User: My target is a DUF6883 domain-containing protein from Methylobacteriaceae, possibly just one domain of it.

Target: MSAFGGYGPLRVPSDKIVKYLLNVDHPKGGPKARFFLSFGFDPDRPGIMADALLGHFILNPGTLVPATQGALERMVIEGPLMSPDDRNPQVRSVWQREDDGTAWRLITAVPRAMMR

Starting antibody Fv: VH: EVQLQESGPSLVKPSQTLSLTCSVTGDAVTRKSWSWIRKFPGNKLEYMGYIGRNGRTSYHPSLKSRISITRDTSKNQYYLQLNSVTTEDTATYYCASGTGDVWGAGTTVTVSS VL: DIVLTQSPATLSVTPGDSVSLSCRASQSVTDYLHWYQQKSHESPRLLIKYATTLASGIPSRFSGSGSGTDFTLSINSVETEDFGMYFCQQEISETDTFGGGTKLEIK

Where is the site?

Expert: It centres on the charged loop D42 to R45 and the helical stretch P46 to L54, flanked by L10 to V18, P84 and D85. All structures and effects here are predictions, with no binding measurements behind them. Binder residues are marked VH or VL and numbered sequentially along each chain; unmarked residues are the target's.

User: The first mutant has VH G to A at position 52, R to Y at 53 and T to I at 99, plus VL D to S at 31. Originally, VH R53 salt-bridges D42 and D44, VH T99 contacts D44, and VL D31 hydrogen-bonds S14. What is the expected outcome?

Expert: Diminished binding is predicted. VH Y53 reaches L37, F41, D42 and P43, but that apparently cannot repay the lost salt bridges and S14 bonds.

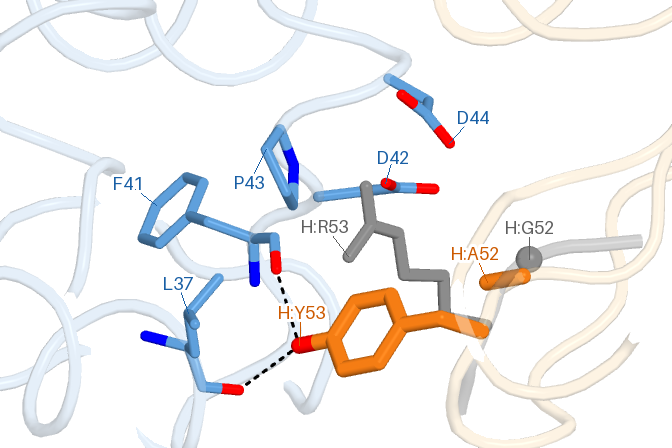
VH R to Y at 53 and G to A at 52 near D42 to D44, with old side chains gray, new ones orange and target residues blue. Each close-up shows one of several predicted models, with close polar atoms joined by dashes; the description keeps to bonds found in a majority of the models.

User: VL I92 rests against A50, D51 and L54. Which is predicted to bind more tightly, I to Y at position 92 or the baseline?

Expert: The baseline, by a wide predicted margin. Tyrosine keeps only L54, and VL E91 loses G47, suggesting the ring fits poorly against this helix.

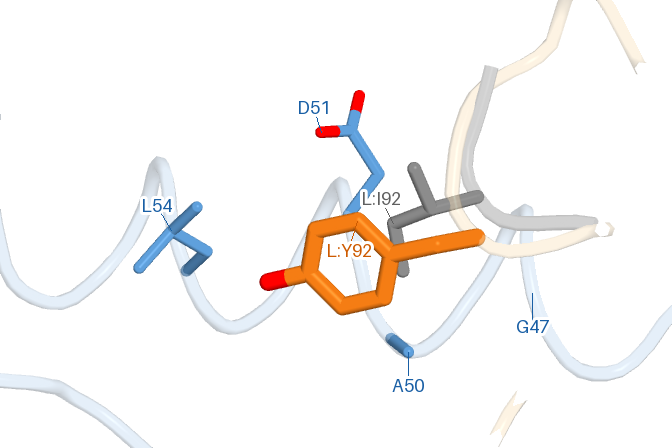
VL I to Y at 92 beside A50, D51 and L54.

User: VL E91 contacts P46 and bonds to the G47 backbone. In which direction does E to T at position 91 push binding?

Expert: Upward, in the prediction, so this becomes the baseline. Threonine only grazes G47 and I48, so the contacts don't explain the gain.

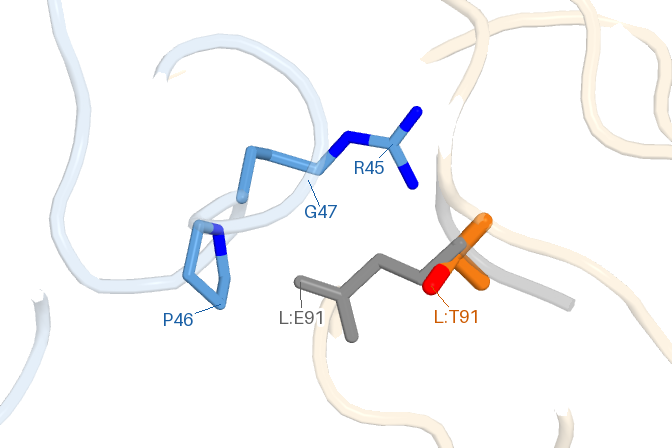
VL E to T at 91 near R45, P46 and G47.

User: What should I expect from VH G to I at position 52 with VL Y to E at 32? The glycine skims D42; the tyrosine bonds to the V12 backbone and covers S14, P46, G47 and A50.

Expert: Much weaker binding is expected. Isoleucine meets D42, and glutamate hydrogen-bonds S14 and G47 but leaves P46 and A50. That nonpolar patch likely prefers a ring.

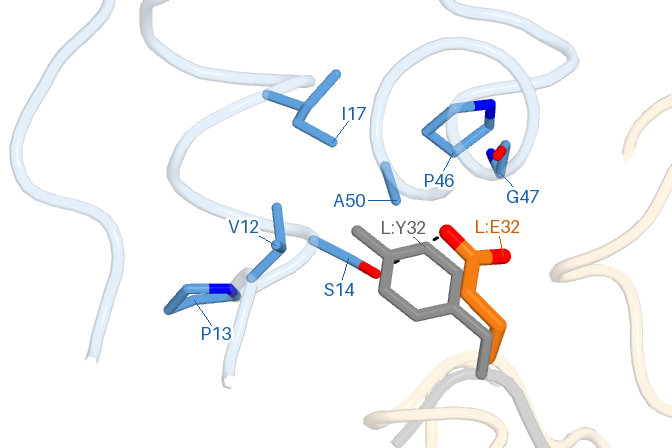
VL Y to E at 32 among S14, P46, G47 and A50.

User: Take VH Y to W at position 50, R to S at 53 and G to E at 98, with VL S to N at 93. VH R53 pairs with D42 and D44, while the others lie on or near R45. Is this mutant or the baseline expected to bind better?

Expert: The baseline is predicted to. VH W50, VH E98 and VL N93 all engage R45, but VH S53 forms no salt bridges, which may outweigh those contacts.

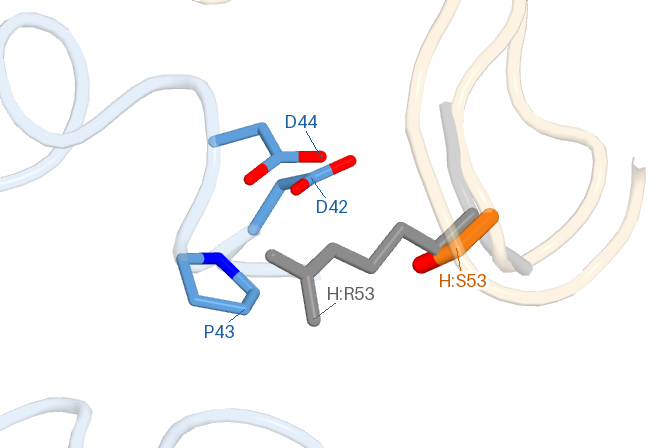
VH R to S at 53 beside D42, P43 and D44.

User: Which way does binding move with VH R to L at position 31 and Y to P at 50, plus VL Y to P at 32 and I to W at 92? The old VH residues brush D44 and contact R45, respectively; both VL residues touch A50.

Expert: Sharply downward, as modelled. No reliable binding arrangement emerges, so there are no contacts to interpret, though two prolines could distort the backbone.

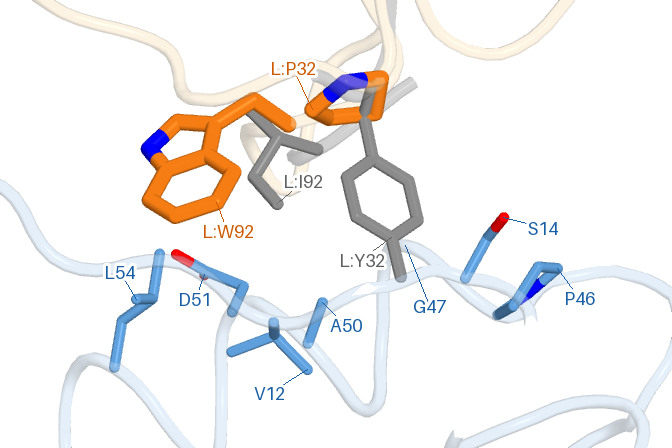
VL I to W at 92 and Y to P at 32, overlaid on the baseline pose near P46, A50 and D51.

User: What is expected of VL Y to W at position 32 and I to K at 92? The tyrosine spans S14, P46 and A50; the isoleucine contacts A50 and D51.

Expert: The prediction is greatly diminished binding. Tryptophan keeps the tyrosine's contacts and adds I17, whereas lysine hardly meets the helix, making it the likelier cause.

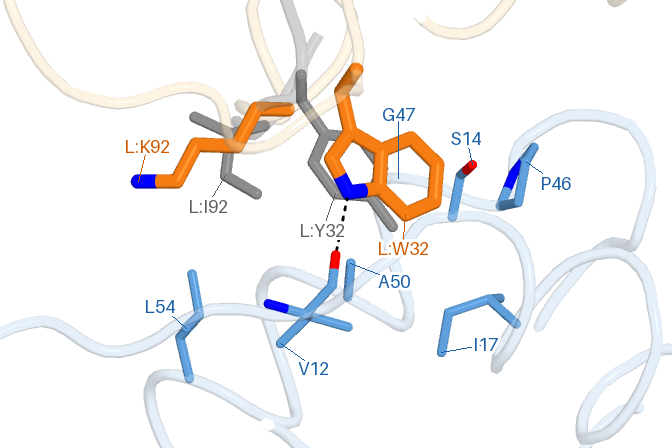
VL Y to W at 32 and I to K at 92 near I17, A50 and L54.

User: Compare the baseline with VH S to A at position 33 plus VL T to D at 91, I to L at 92 and E to S at 94. In order, the old residues bond to D44, graze G47, contact A50 and touch I48.

Expert: They look equivalent in the prediction. Alanine keeps the D44 bond through its backbone, and leucine covers A50, D51 and L54, plausibly standing in for isoleucine. The baseline stays.

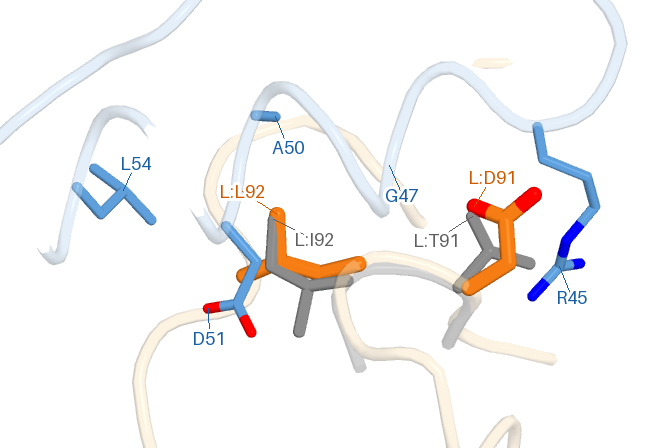
VL I to L at 92 and T to D at 91 near G47, A50 and D51.

User: VH G98 lightly touches D44 and R45, as VL D31 does R11 to P13. Where do VH G to A at position 98 and VL D to E at 31 push binding?

Expert: Upward, by prediction, and both carry forward. Alanine adds no contact, while the longer glutamate reaches R11 for a salt bridge. That may be the reason, though neither substitution is tested alone.

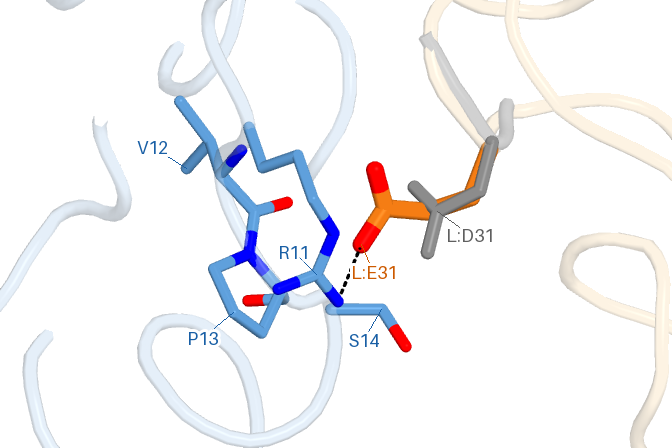
VL D to E at 31 beside R11 to S14.

User: VH Y50 leans on R45, and VH G52 skims D42. What is the likely result of Y to V at position 50 with G to S at 52?

Expert: Binding is expected to be unchanged, and neither is kept. Valine still contacts R45 and serine hydrogen-bonds D42, so the ring seems dispensable in this pairing.

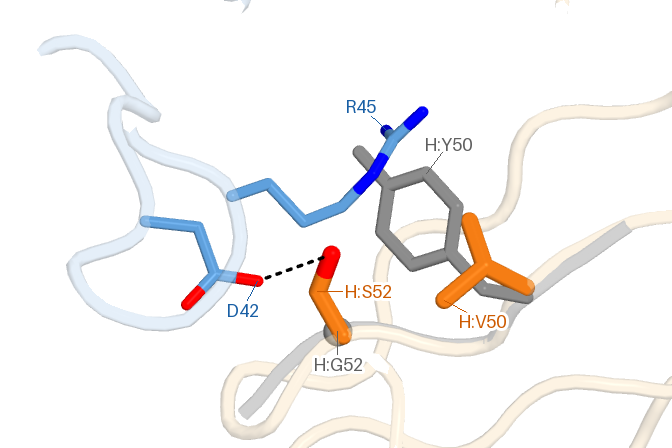
VH Y to V at 50 and G to S at 52 near D42 and R45.

User: VH S33 hydrogen-bonds D42 and D44. Which is modelled as tighter, S to T at position 33 or the baseline?

Expert: Neither, as computed, so serine stays. Threonine makes the same bonds, presumably because it also offers a small side chain with a hydroxyl.

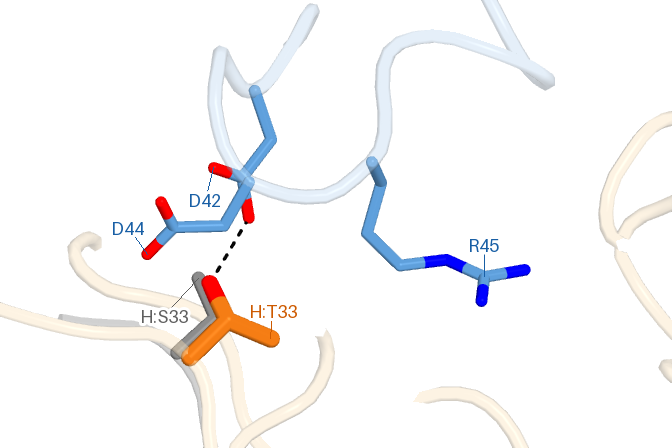
VH S to T at 33 beside D42 and D44.

User: How does binding shift with VH S to E at position 33, Y to L at 50 and T to S at 99, plus VL S to G at 93? The old residues line D42, D44 and R45.

Expert: Steeply downward, in the prediction. The mutant cannot be placed with confidence; glutamate beside two target aspartates may be repelled.

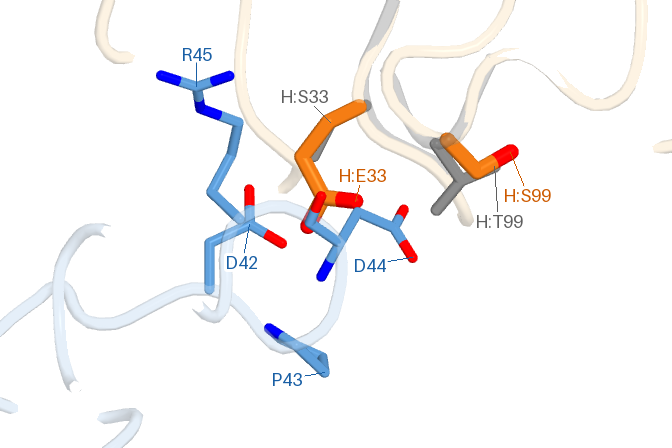
VH S to E at 33 and T to S at 99, overlaid on the baseline pose near D42 to R45.

User: What do you expect from VH T to K at position 99 with VL E to W at 31, Y to V at 50 and I to V at 92? Their current partners include D44, R11, P46 and A50, respectively.

Expert: Far weaker binding is predicted. Lysine gains a D44 salt bridge, but the R11 bridge disappears and both valines cover less surface. The VL losses likely dominate.

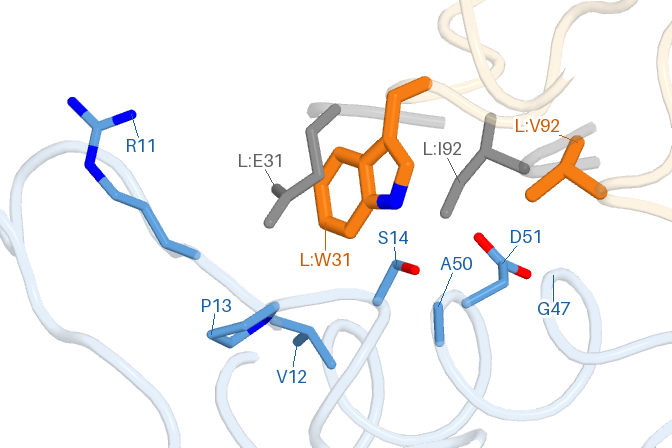
VL E to W at 31 and I to V at 92 near R11, P13 and D51.

User: Consider VH K to R at position 32 with VL T to Q at 30, Y to F at 32 and T to P at 95. VH K32 grazes D44, VL T30 contacts L54, VL Y32 bonds to V12, and VL T95 has no steady partner. Is the mutant or the baseline expected to bind more tightly?

Expert: The mutant is predicted to, and becomes the baseline. Glutamine bonds to the L10 and V12 backbones, while phenylalanine gives up the V12 bond but preserves the ring's packing. VL E94 also gains an R45 salt bridge. Glutamine's reach may help, but the credit cannot be divided.

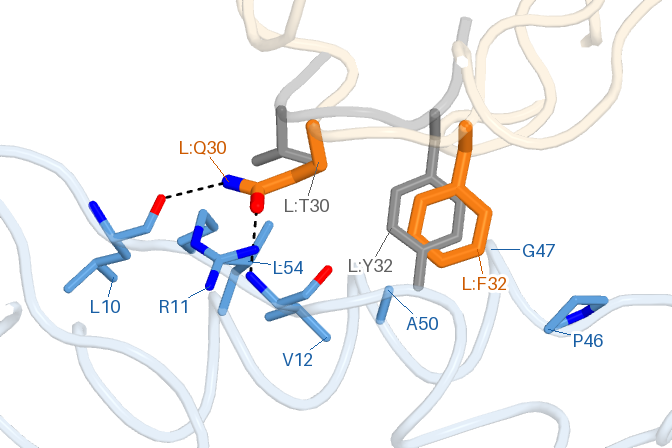
VL Y to F at 32 and T to Q at 30 near L10, V12 and P46.

User: VL E31 now engages R11, P13 and S14, and VL I92 touches G47, A50 and D51. Which way do E to H at position 31 and I to N at 92 push binding?

Expert: Far downward, as modelled. Asparagine hydrogen-bonds D51, but the nonpolar packing, the R11 bridge and the VL Q30 bonds all go, probably costing much more.

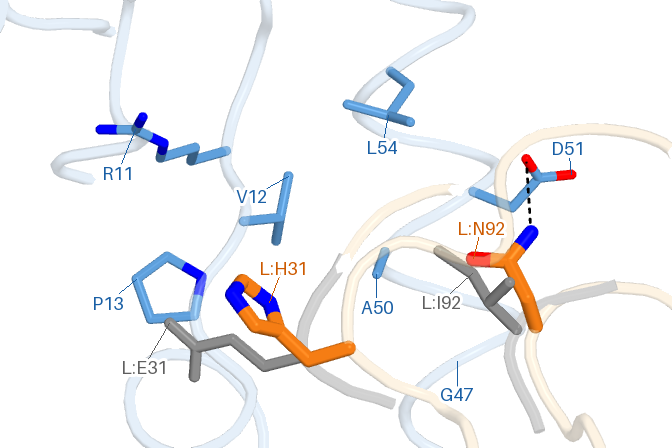
VL I to N at 92 and E to H at 31 near R11, A50 and D51.

User: What is expected from VH R to K at position 53 with VL F to I at 32, Y to I at 50 and I to H at 92? The arginine pairs with D44, both rings cover S14 and P46, and the isoleucine contacts A50.

Expert: Binding is predicted to be much reduced. Lysine keeps P43 without the salt bridge, and each new VL residue retains only part of the old footprint. Isoleucine seems a poor replacement for these broad rings.

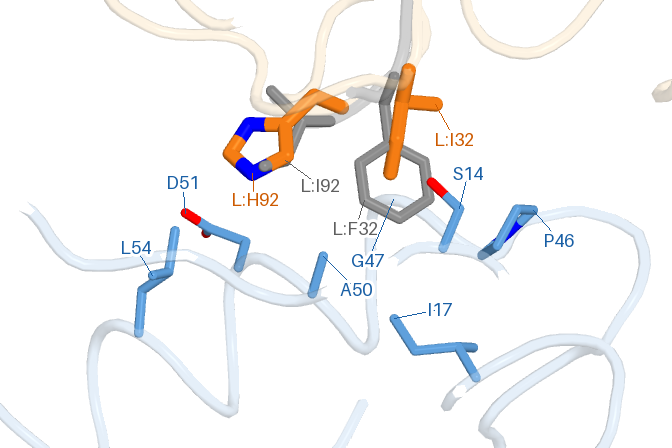
VL F to I at 32 and I to H at 92 near P46, G47 and D51.

User: Compare the baseline with VH S to K at position 33 and Y to N at 50, plus VL F to I at 32 and Y to I at 50. The VH pair holds D42, D44 and R45; the VL pair shares S14 and P46.

Expert: The baseline is predicted to bind far better. The mutant has no dependable placement, perhaps because lysine crowds the loop while the aromatic packing is stripped away.

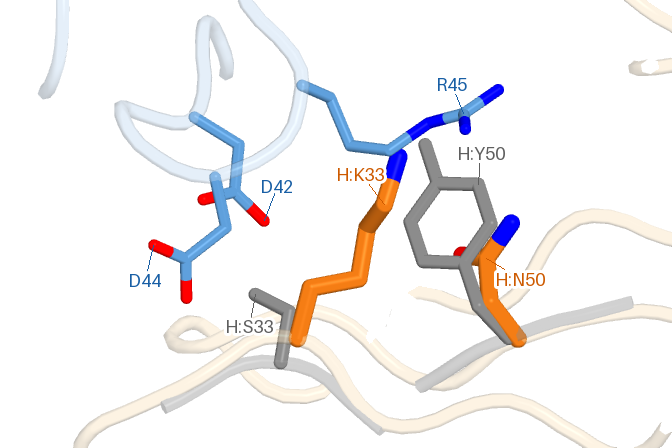
VH S to K at 33 and Y to N at 50, overlaid on the baseline pose near D42, D44 and R45.

User: Which design is best overall?

Expert: The one carrying VH R32 and A98 with VL Q30, E31, F32, T91 and P95. Its interface is confidently modelled, and its predicted binding is far better than at the start.

Final design: VH: EVQLQESGPSLVKPSQTLSLTCSVTGDAVTRRSWSWIRKFPGNKLEYMGYIGRNGRTSYHPSLKSRISITRDTSKNQYYLQLNSVTTEDTATYYCASATGDVWGAGTTVTVSS VL: DIVLTQSPATLSVTPGDSVSLSCRASQSVQEFLHWYQQKSHESPRLLIKYATTLASGIPSRFSGSGSGTDFTLSINSVETEDFGMYFCQQTISEPDTFGGGTKLEIK

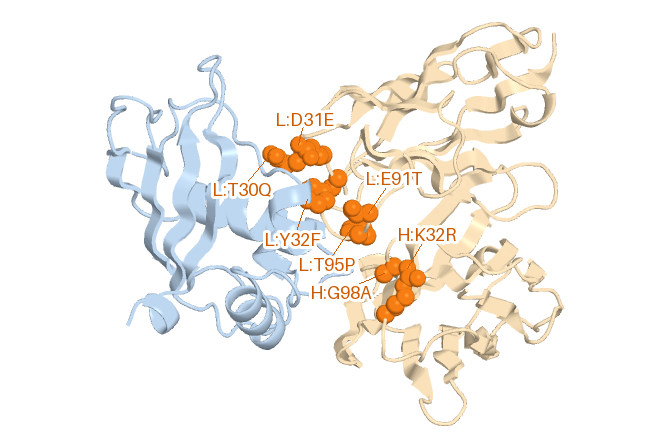
The final complex, with the target pale blue, the binder pale orange and changed side chains as orange spheres.

User: What does this target want from a binder?

Expert: At the charged loop, the predictions favor a small residue at VH 33 and arginine at VH 53 facing D44, with acidic VL E94 and VL D96 around R45. Along the helix, they favor an aromatic ring at VL 32 and VL 50, isoleucine or leucine at VL 92, and threonine over glutamate at VL 91. Toward L10 to S14, they favor the long polar side chains of VL Q30 and VL E31.

They disfavor tyrosine at VL 92. With less certainty, because the substitutions come in groups, they also disfavor polar residues there, long charged residues at VH 33, and giving up the VL rings or the VH R53 salt bridge.